Scientist: The target is an aldolase from Methylocystaceae, possibly a single domain of it: MFETRERAEEAKYVHQRDVAFHVRALRDRMFGRWAARLMGMRNEAVEHYARYLAVSDIDGDDGQLIMVVRENLADFGVVGHRASEGRLRRKLERFHDIARTHLGATP
The starting design is a 67-residue minibinder: QSPSNQERTKKLASKMEKNAEKLVKMLEAKKSKLEKSNPGAKEEIEKVESQIEAFEQFIANLRAFLS

Predicted structure:
């Protein structure tokens, strides 16, 4: 049987893209739950907010995602150091790493 | 959850519902445009349909929560 390496590499490439897409969705939900708790939300409200962020991230624009969350935080009186753009970006990056590890380790 | 925090949360939830409806309308226009200009873009059209469905389910669940 001659080379099937090209088909294997193609399947691996498609799988990696699918994983990356799902990693972003999970990251956004984690980030949203964290932000919702900072706003003092509890229970179902936390999940609704997290879901909202994930579905709303249509274009994968992290700057827009952060700007939306900062505006929501400000509406709840969470401002200054706790809601700085730098802090939010660093949190988002940490959740990205956690989501990648979780989904990358799951067969 | 305190009464004032519950009120802020419901106010935000109402804003989220309105924004989600706005995004659905935008996605419906995007789908219509794709169907007219590039009807062979089946995968792109299906992705937009999937996004619309996710938003509609989110809206339905949120309305149940607010009622």
């Amino acid at each position: 049987m001659f080379e099937t390496r090209e088909r294997a590499e193609e399947a691996k490439y498609v799988h990696q893209r699918d994983v990356a897409f799902h990693v972003r969705a999970l990251r956004d939900r984690m980030f949203g739950r964290w932000a919702a708790r900072l706003m003092g939300m509890r229970n179902e409200a936390v999940e609704h907010y997290a879901r909202y962020l994930a579905v709303s991230d249509i274009d994968g624009d992290d700057g827009q995602l952060i700007m939306v969350v900062r505006e929501n935080l400000a509406d709840f009186g969470v401002v200054g150091h706790r809601a700085s753009e730098g802090r939010l970006r660093r949190k988002l990056e940490r959740f990205h790493d956690i989501a990648r590890t979780h989904l990358g380790a799951t067969p | 959850q305190s009464p004032s925090n519950q009120e802020r949360t419901k106010k935000l939830a109402s804003k989220m519902e309105k924004n989600a409806e706005k995004l659905v309308k935008m996605l419906e226009a995007k789908k219509s445009k794709l169907e007219k200009s590039n009807p062979g873009a089946k995968e792109e059209i299906e992705k937009v349909e999937s996004q619309i469905e996710a938003f509609e389910q989110f809206i339905a669940n949120l309305r149940a929560f607010l009622s």
Where do they meet?

Colleague: On a mostly helical surface of the target that includes E44, A45, H48, Y49, R51, Y52, V55 and F76, with G40 and I58 in loops. The binder lays two helices against it. All structures and binding effects here are computational predictions, with no experimental measurements behind them.

Scientist: The first mutant combines R8W and N19Y in binder helix 1. R8 rests against target F76, and N19 hydrogen-bonds to target Y52. What happens?

Colleague: The pair is predicted to destabilize the complex severely. No reliable binding pose emerges. Two polar side chains become bulky aromatics, which may not fit, but neither can be blamed alone.

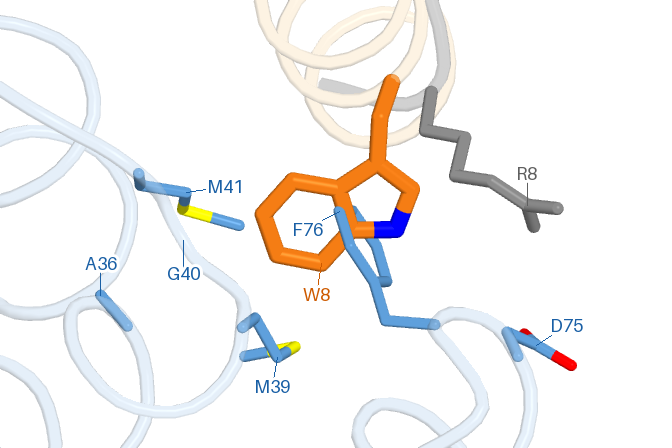
Binder R8W, laid onto the earlier design's pose near target M39, D75 and F76, with the old side chain gray, the new one orange and target residues blue. Throughout, dashed lines are the polar contacts of just the one model drawn; some don't hold up in repeat predictions, and the text doesn't count them.

Scientist: What about M16V? This helix 1 methionine lies against target Y49 and Y52.

Colleague: It is computed to be highly unfavorable, and the binder's placement becomes uncertain. Valine is short and branched, so it probably cannot reach along the tyrosine rings as flexible methionine does.

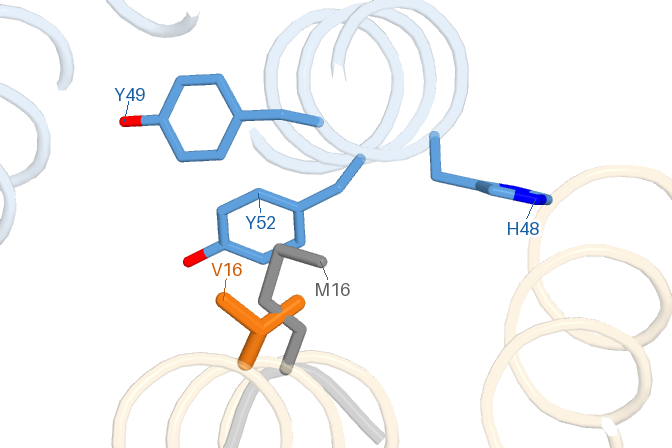
Binder M16V beside target H48, Y49 and Y52.

Scientist: Take R8K with N61G. Binder R8 contacts target F76, while N61, in helix 2, only grazes target H48.

Colleague: Together they are predicted to stabilize the complex, and this mutant becomes the current lead. K8 still rests on F76, and G61 remains marginal at H48. These contacts don't explain the gain, and neither substitution can take sole credit.

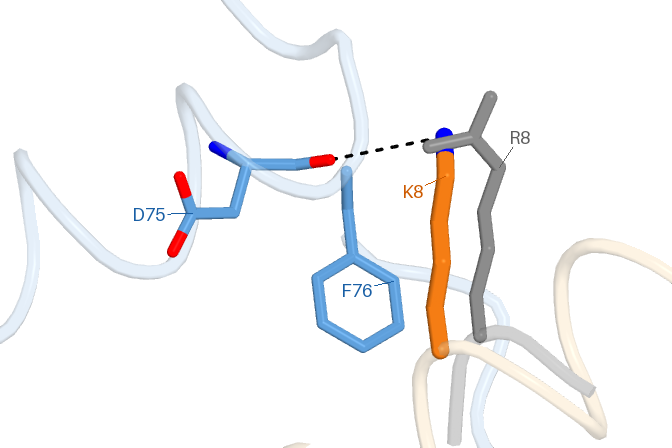
Binder R8K beside target D75 and F76.

Scientist: On that lead, how do K8I and M26H fare? Both are in helix 1, with K8 against target F76 and M26 just brushing target I58.

Colleague: The combination is computed to be very unfavorable, with no dependable pose. Isoleucine lacks lysine's reach and charge, which might matter near target D75, but the histidine could also be responsible.

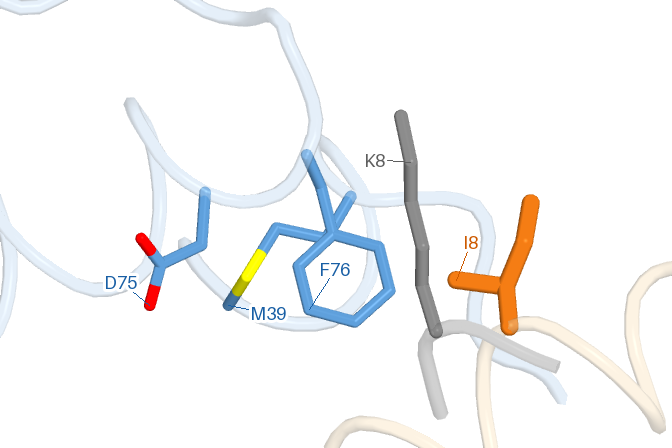
Binder K8I beside target M39, D75 and F76.

Scientist: In binder helix 2, F58 sits against target R51 and Y52. What does F58W do?

Colleague: It is predicted to destabilize the complex. Tryptophan keeps those partners, reaches target V55 and hydrogen-bonds to target H48. Other contacts form nearby, but binder N19 loses its hydrogen bond to Y52, and binder F55 leaves target I58. The larger ring seems to shift the interface, costing more than it adds.

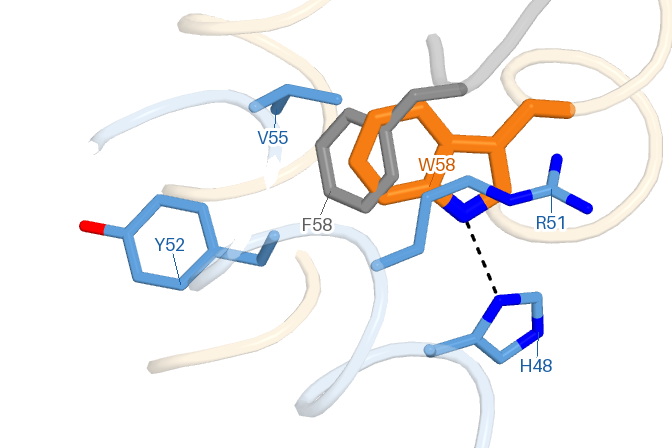
Binder F58W among target H48, R51, Y52 and V55.

Scientist: And F58H, replacing the same phenylalanine against target R51 and Y52?

Colleague: That is computed to be strongly unfavorable. Histidine still touches both and adds target H48, but its smaller, polar ring is probably a poor replacement for a hydrophobic face. Phenylalanine appears to have the size and character this spot needs.

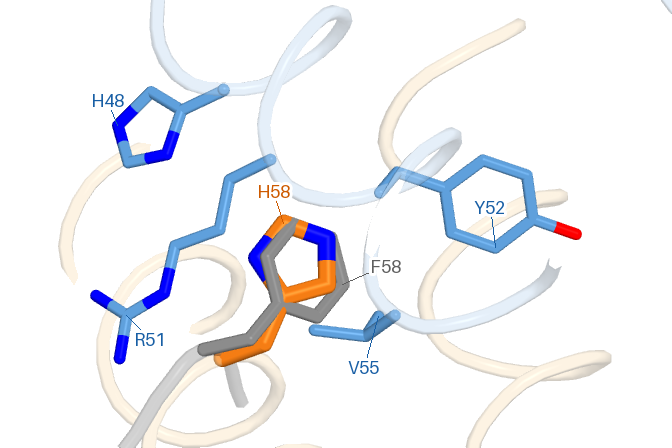
Binder F58H among target H48, R51, Y52 and V55.

Scientist: Binder L12, in helix 1, nestles among target Y49, N72 and F76. How about L12F?

Colleague: This mutant is predicted to destabilize the complex. Phenylalanine retains those neighbors and reaches target M41 too. A rigid ring may fit the space less comfortably than leucine, despite touching more.

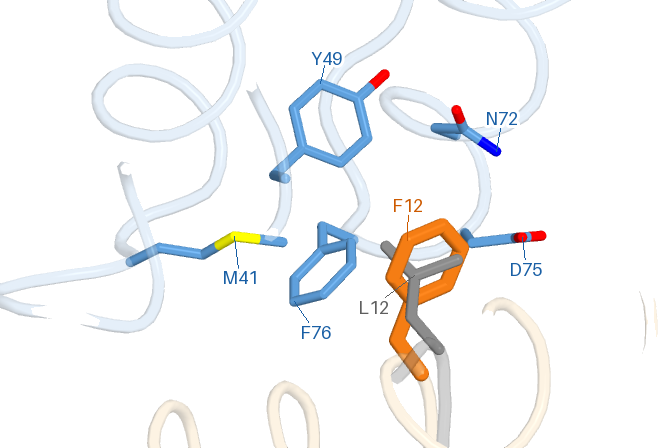
Binder L12F among target M41, Y49, N72, D75 and F76.

Scientist: What comes of N19V, at the binder asparagine that hydrogen-bonds to target Y52?

Colleague: A large destabilization is predicted. Valine touches the tyrosine but has no side-chain group for hydrogen bonding. Nonpolar contact apparently cannot replace the polar interaction here.

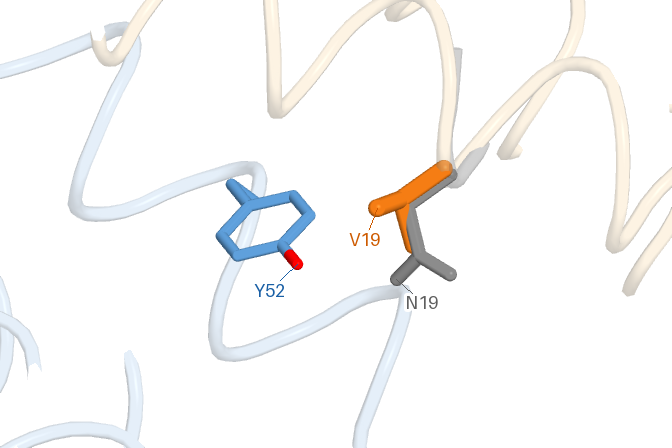
Binder N19V beside target Y52.

Scientist: Binder E43, in helix 2, forms a salt bridge with target R17. What is the effect of E43D?

Colleague: It is computed to be about neutral, and the lead stays. The shorter aspartate makes no lasting contact with the target, which suggests the bridge contributes little. Exposed charge pairs often gain little over contact with water.

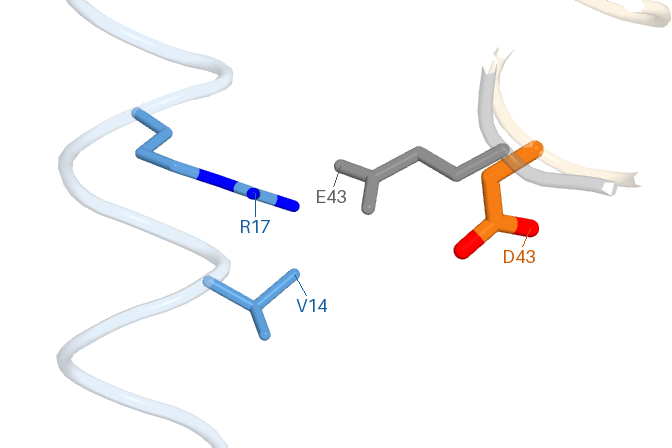
Binder E43D near target V14 and R17.

Scientist: Near the end of helix 2, binder F65 covers target E44, A45 and H48. What about F65V?

Colleague: The substitution is computed to be unfavorable. Valine holds on to H48 alone, presumably because it is too small to span the patch the ring covers.

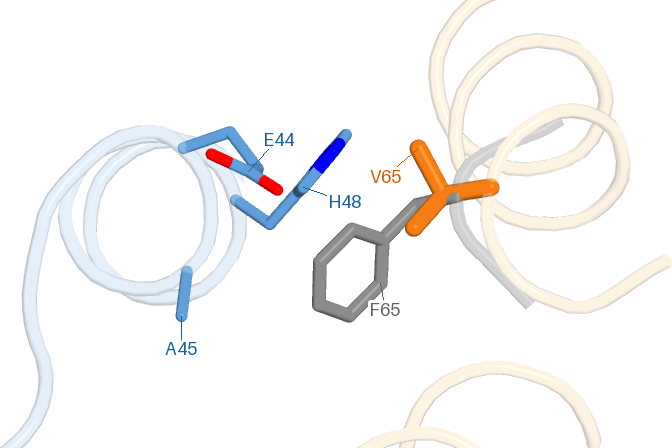
Binder F65V beside target E44, A45 and H48.

Scientist: Binder F55, also in helix 2, contacts target V55, S56 and I58. How does F55K do?

Colleague: Predicted stability is essentially unchanged, so it isn't carried forward. Lysine lies along target V55 and I58 and hydrogen-bonds to the V55 backbone. Binder L23 now meets target S56, and binder F58 meets target V55. Lysine's long carbon chain, helped by these neighbors, may stand in for the ring.

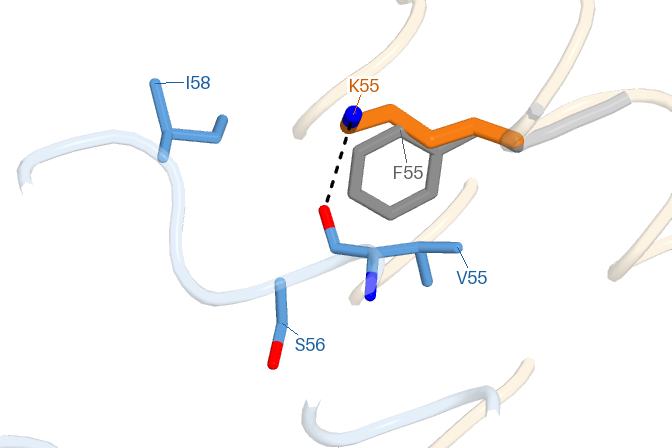
Binder F55K beside target V55, S56 and I58.

Scientist: Suppose F55W comes with L23K. Binder F55 has those same partners, and L23, in helix 1, only skims target S56 and I58.

Colleague: The pair is computed to make no real difference, leaving the lead in place. W55 touches target Y52, V55 and S56, while binder Q51 picks up target I58. K23 has no persistent target contact. This end of the interface seems accommodating, though opposing effects could be canceling.

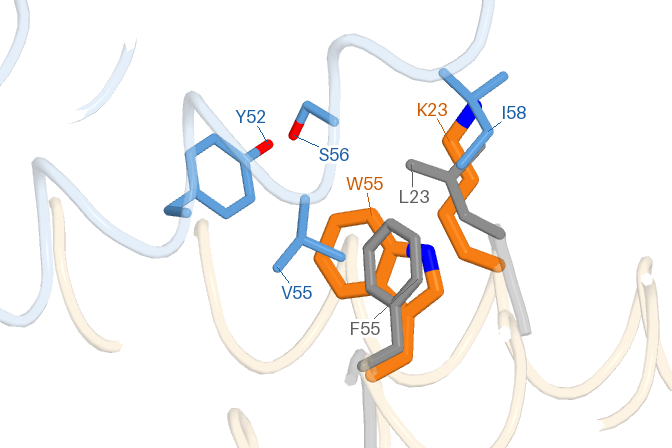
Binder F55W and L23K near target Y52, V55, S56 and I58.

Scientist: In helix 1, T9 lightly touches target M41, A45 and F76, and N19 has its hydrogen bond to target Y52. What of T9V with N19D?

Colleague: They are predicted to destabilize the complex. V9 settles against F76, and D19 keeps the hydrogen bond, so the contacts offer no clear explanation. Aspartate's charge may be costly at the interface, or valine may be at fault.

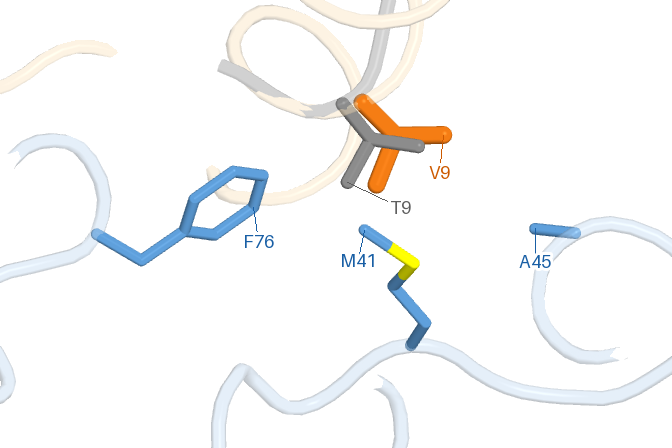
Binder T9V beside target M41, A45 and F76.

Scientist: What does L12I do to the binder leucine among target Y49, N72 and F76?

Colleague: It is computed to be highly unfavorable. Isoleucine touches the same residues plus target M41, so lost contacts aren't the cause. Branching next to the backbone may suit the helix or the pocket poorly. Together with L12F, this suggests that shape matters beyond hydrophobicity.

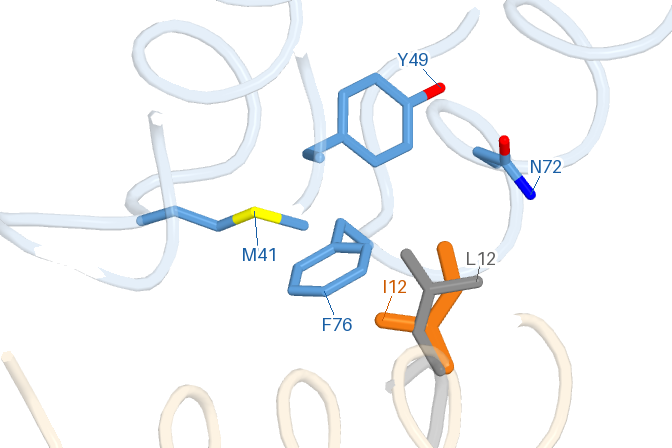
Binder L12I among target M41, Y49, N72 and F76.

Scientist: Binder L62, in helix 2, leans on target H48. And L62F?

Colleague: The prediction is a sharp destabilization of the complex. Phenylalanine still contacts H48, so the partners alone don't account for it. The ring might crowd the space between binder F58 and F65.

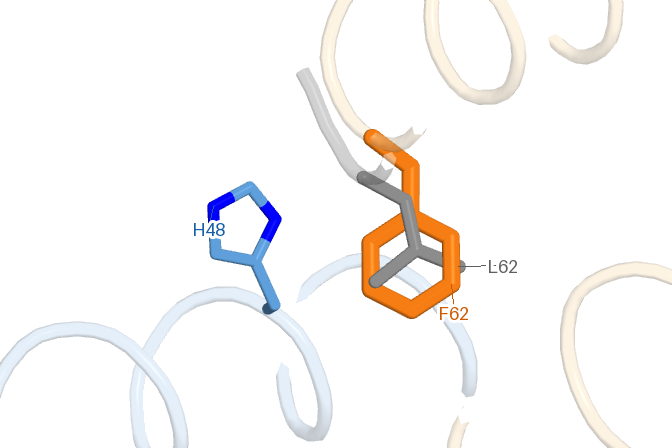
Binder L62F beside target H48.

Scientist: Consider A54F with F65I, both in helix 2. A54 makes faint contact with target R51 and V55, and F65 covers target E44, A45 and H48.

Colleague: This mutant is computed to be very unfavorable. F54 engages target R51, Y52 and V55, and binder L23 gains target S56, but I65 has no stable target contact. Binder F55, F58 and L62 also lose target I58, R51 and H48, respectively. Added bulk at one spot and a missing ring at another may tilt the helix, though their shares can't be separated.

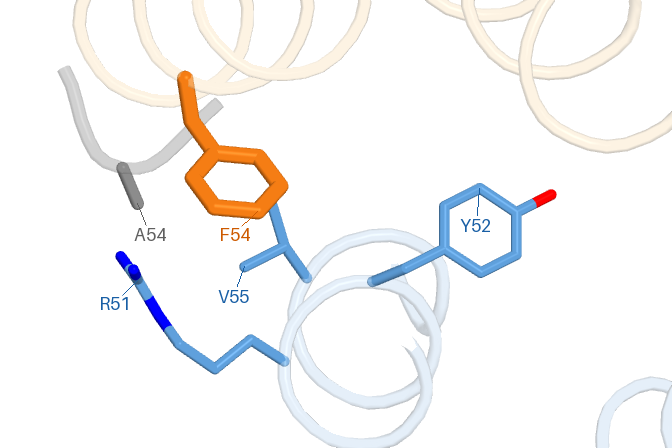
Binder A54F beside target R51, Y52 and V55.

Scientist: How about F55L, at the binder phenylalanine against target V55, S56 and I58?

Colleague: It is predicted to stabilize the complex and becomes the current lead. Leucine itself contacts only target V55. However, binder L23 now rests on target S56, and binder Q51 both lies against target I58 and hydrogen-bonds to its backbone. Lysine and tryptophan also let neighbors gain contacts without a net benefit, so leucine's advantage may be a compact fit that lets Q51 form that bond.

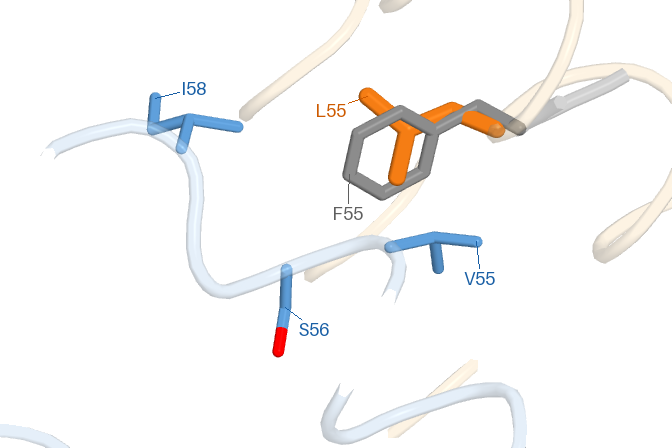
Binder F55L beside target V55, S56 and I58.

Scientist: From there, take N5Q with K8R in helix 1. N5 hardly reaches target M39 and F76. In this lead, K8 rests on F76 and hydrogen-bonds to the backbone of target D75.

Colleague: The pair is computed to be roughly neutral, so the lead stands. Q5 only brushes target M39, G40 and F76. R8 keeps F76 but lacks the backbone bond. Either long, basic side chain seems acceptable, which cautions against crediting the earlier gain to lysine alone.

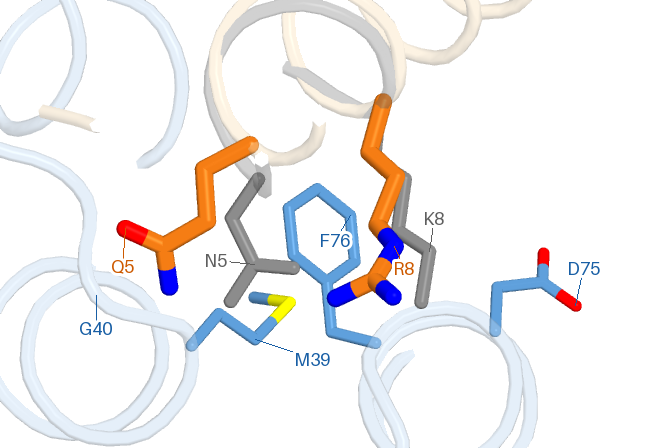
Binder K8R and N5Q near target M39, G40, D75 and F76.

Scientist: Which design is best overall?

Colleague: The one carrying R8K, N61G and F55L. It is predicted to form a much more stable complex than the starting design, and its interface is modeled with confidence. Its sequence is: QSPSNQEKTKKLASKMEKNAEKLVKMLEAKKSKLEKSNPGAKEEIEKVESQIEALEQFIAGLRAFLS

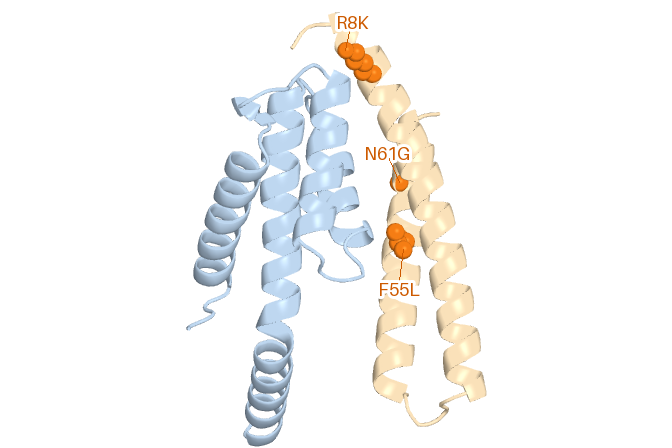
The whole final complex, with the target pale blue, the binder pale orange and the side chains that differ from the start as orange spheres.

Scientist: So what does this target want from a binder?

Colleague: The predictions favor closely fitted hydrophobic side chains around the target's aromatic residues. In binder helix 1, that means leucine at 12 against target Y49 and F76, and methionine at 16 against Y49 and Y52. Asparagine at 19 supplies a hydrogen bond to target Y52, and a long, basic residue at 8 suits target F76 and D75.

In binder helix 2, they favor phenylalanine at 58 against target R51 and Y52, leucine at 62 on H48, and phenylalanine at 65 across E44, A45 and H48. Binder position 55 is more tolerant, but leucine does best, with binder Q51 and L27 engaging target I58 and binder L23 on target S56. The salt bridge from binder E43 appears dispensable.

The predictions argue against valine at binder 16, 19 or 65, isoleucine at 12, bigger rings at 12, 58 or 62, and a polar ring at 58. Several of those substitutions add contacts yet are computed to be unfavorable, so fit appears to matter more than how much a side chain touches.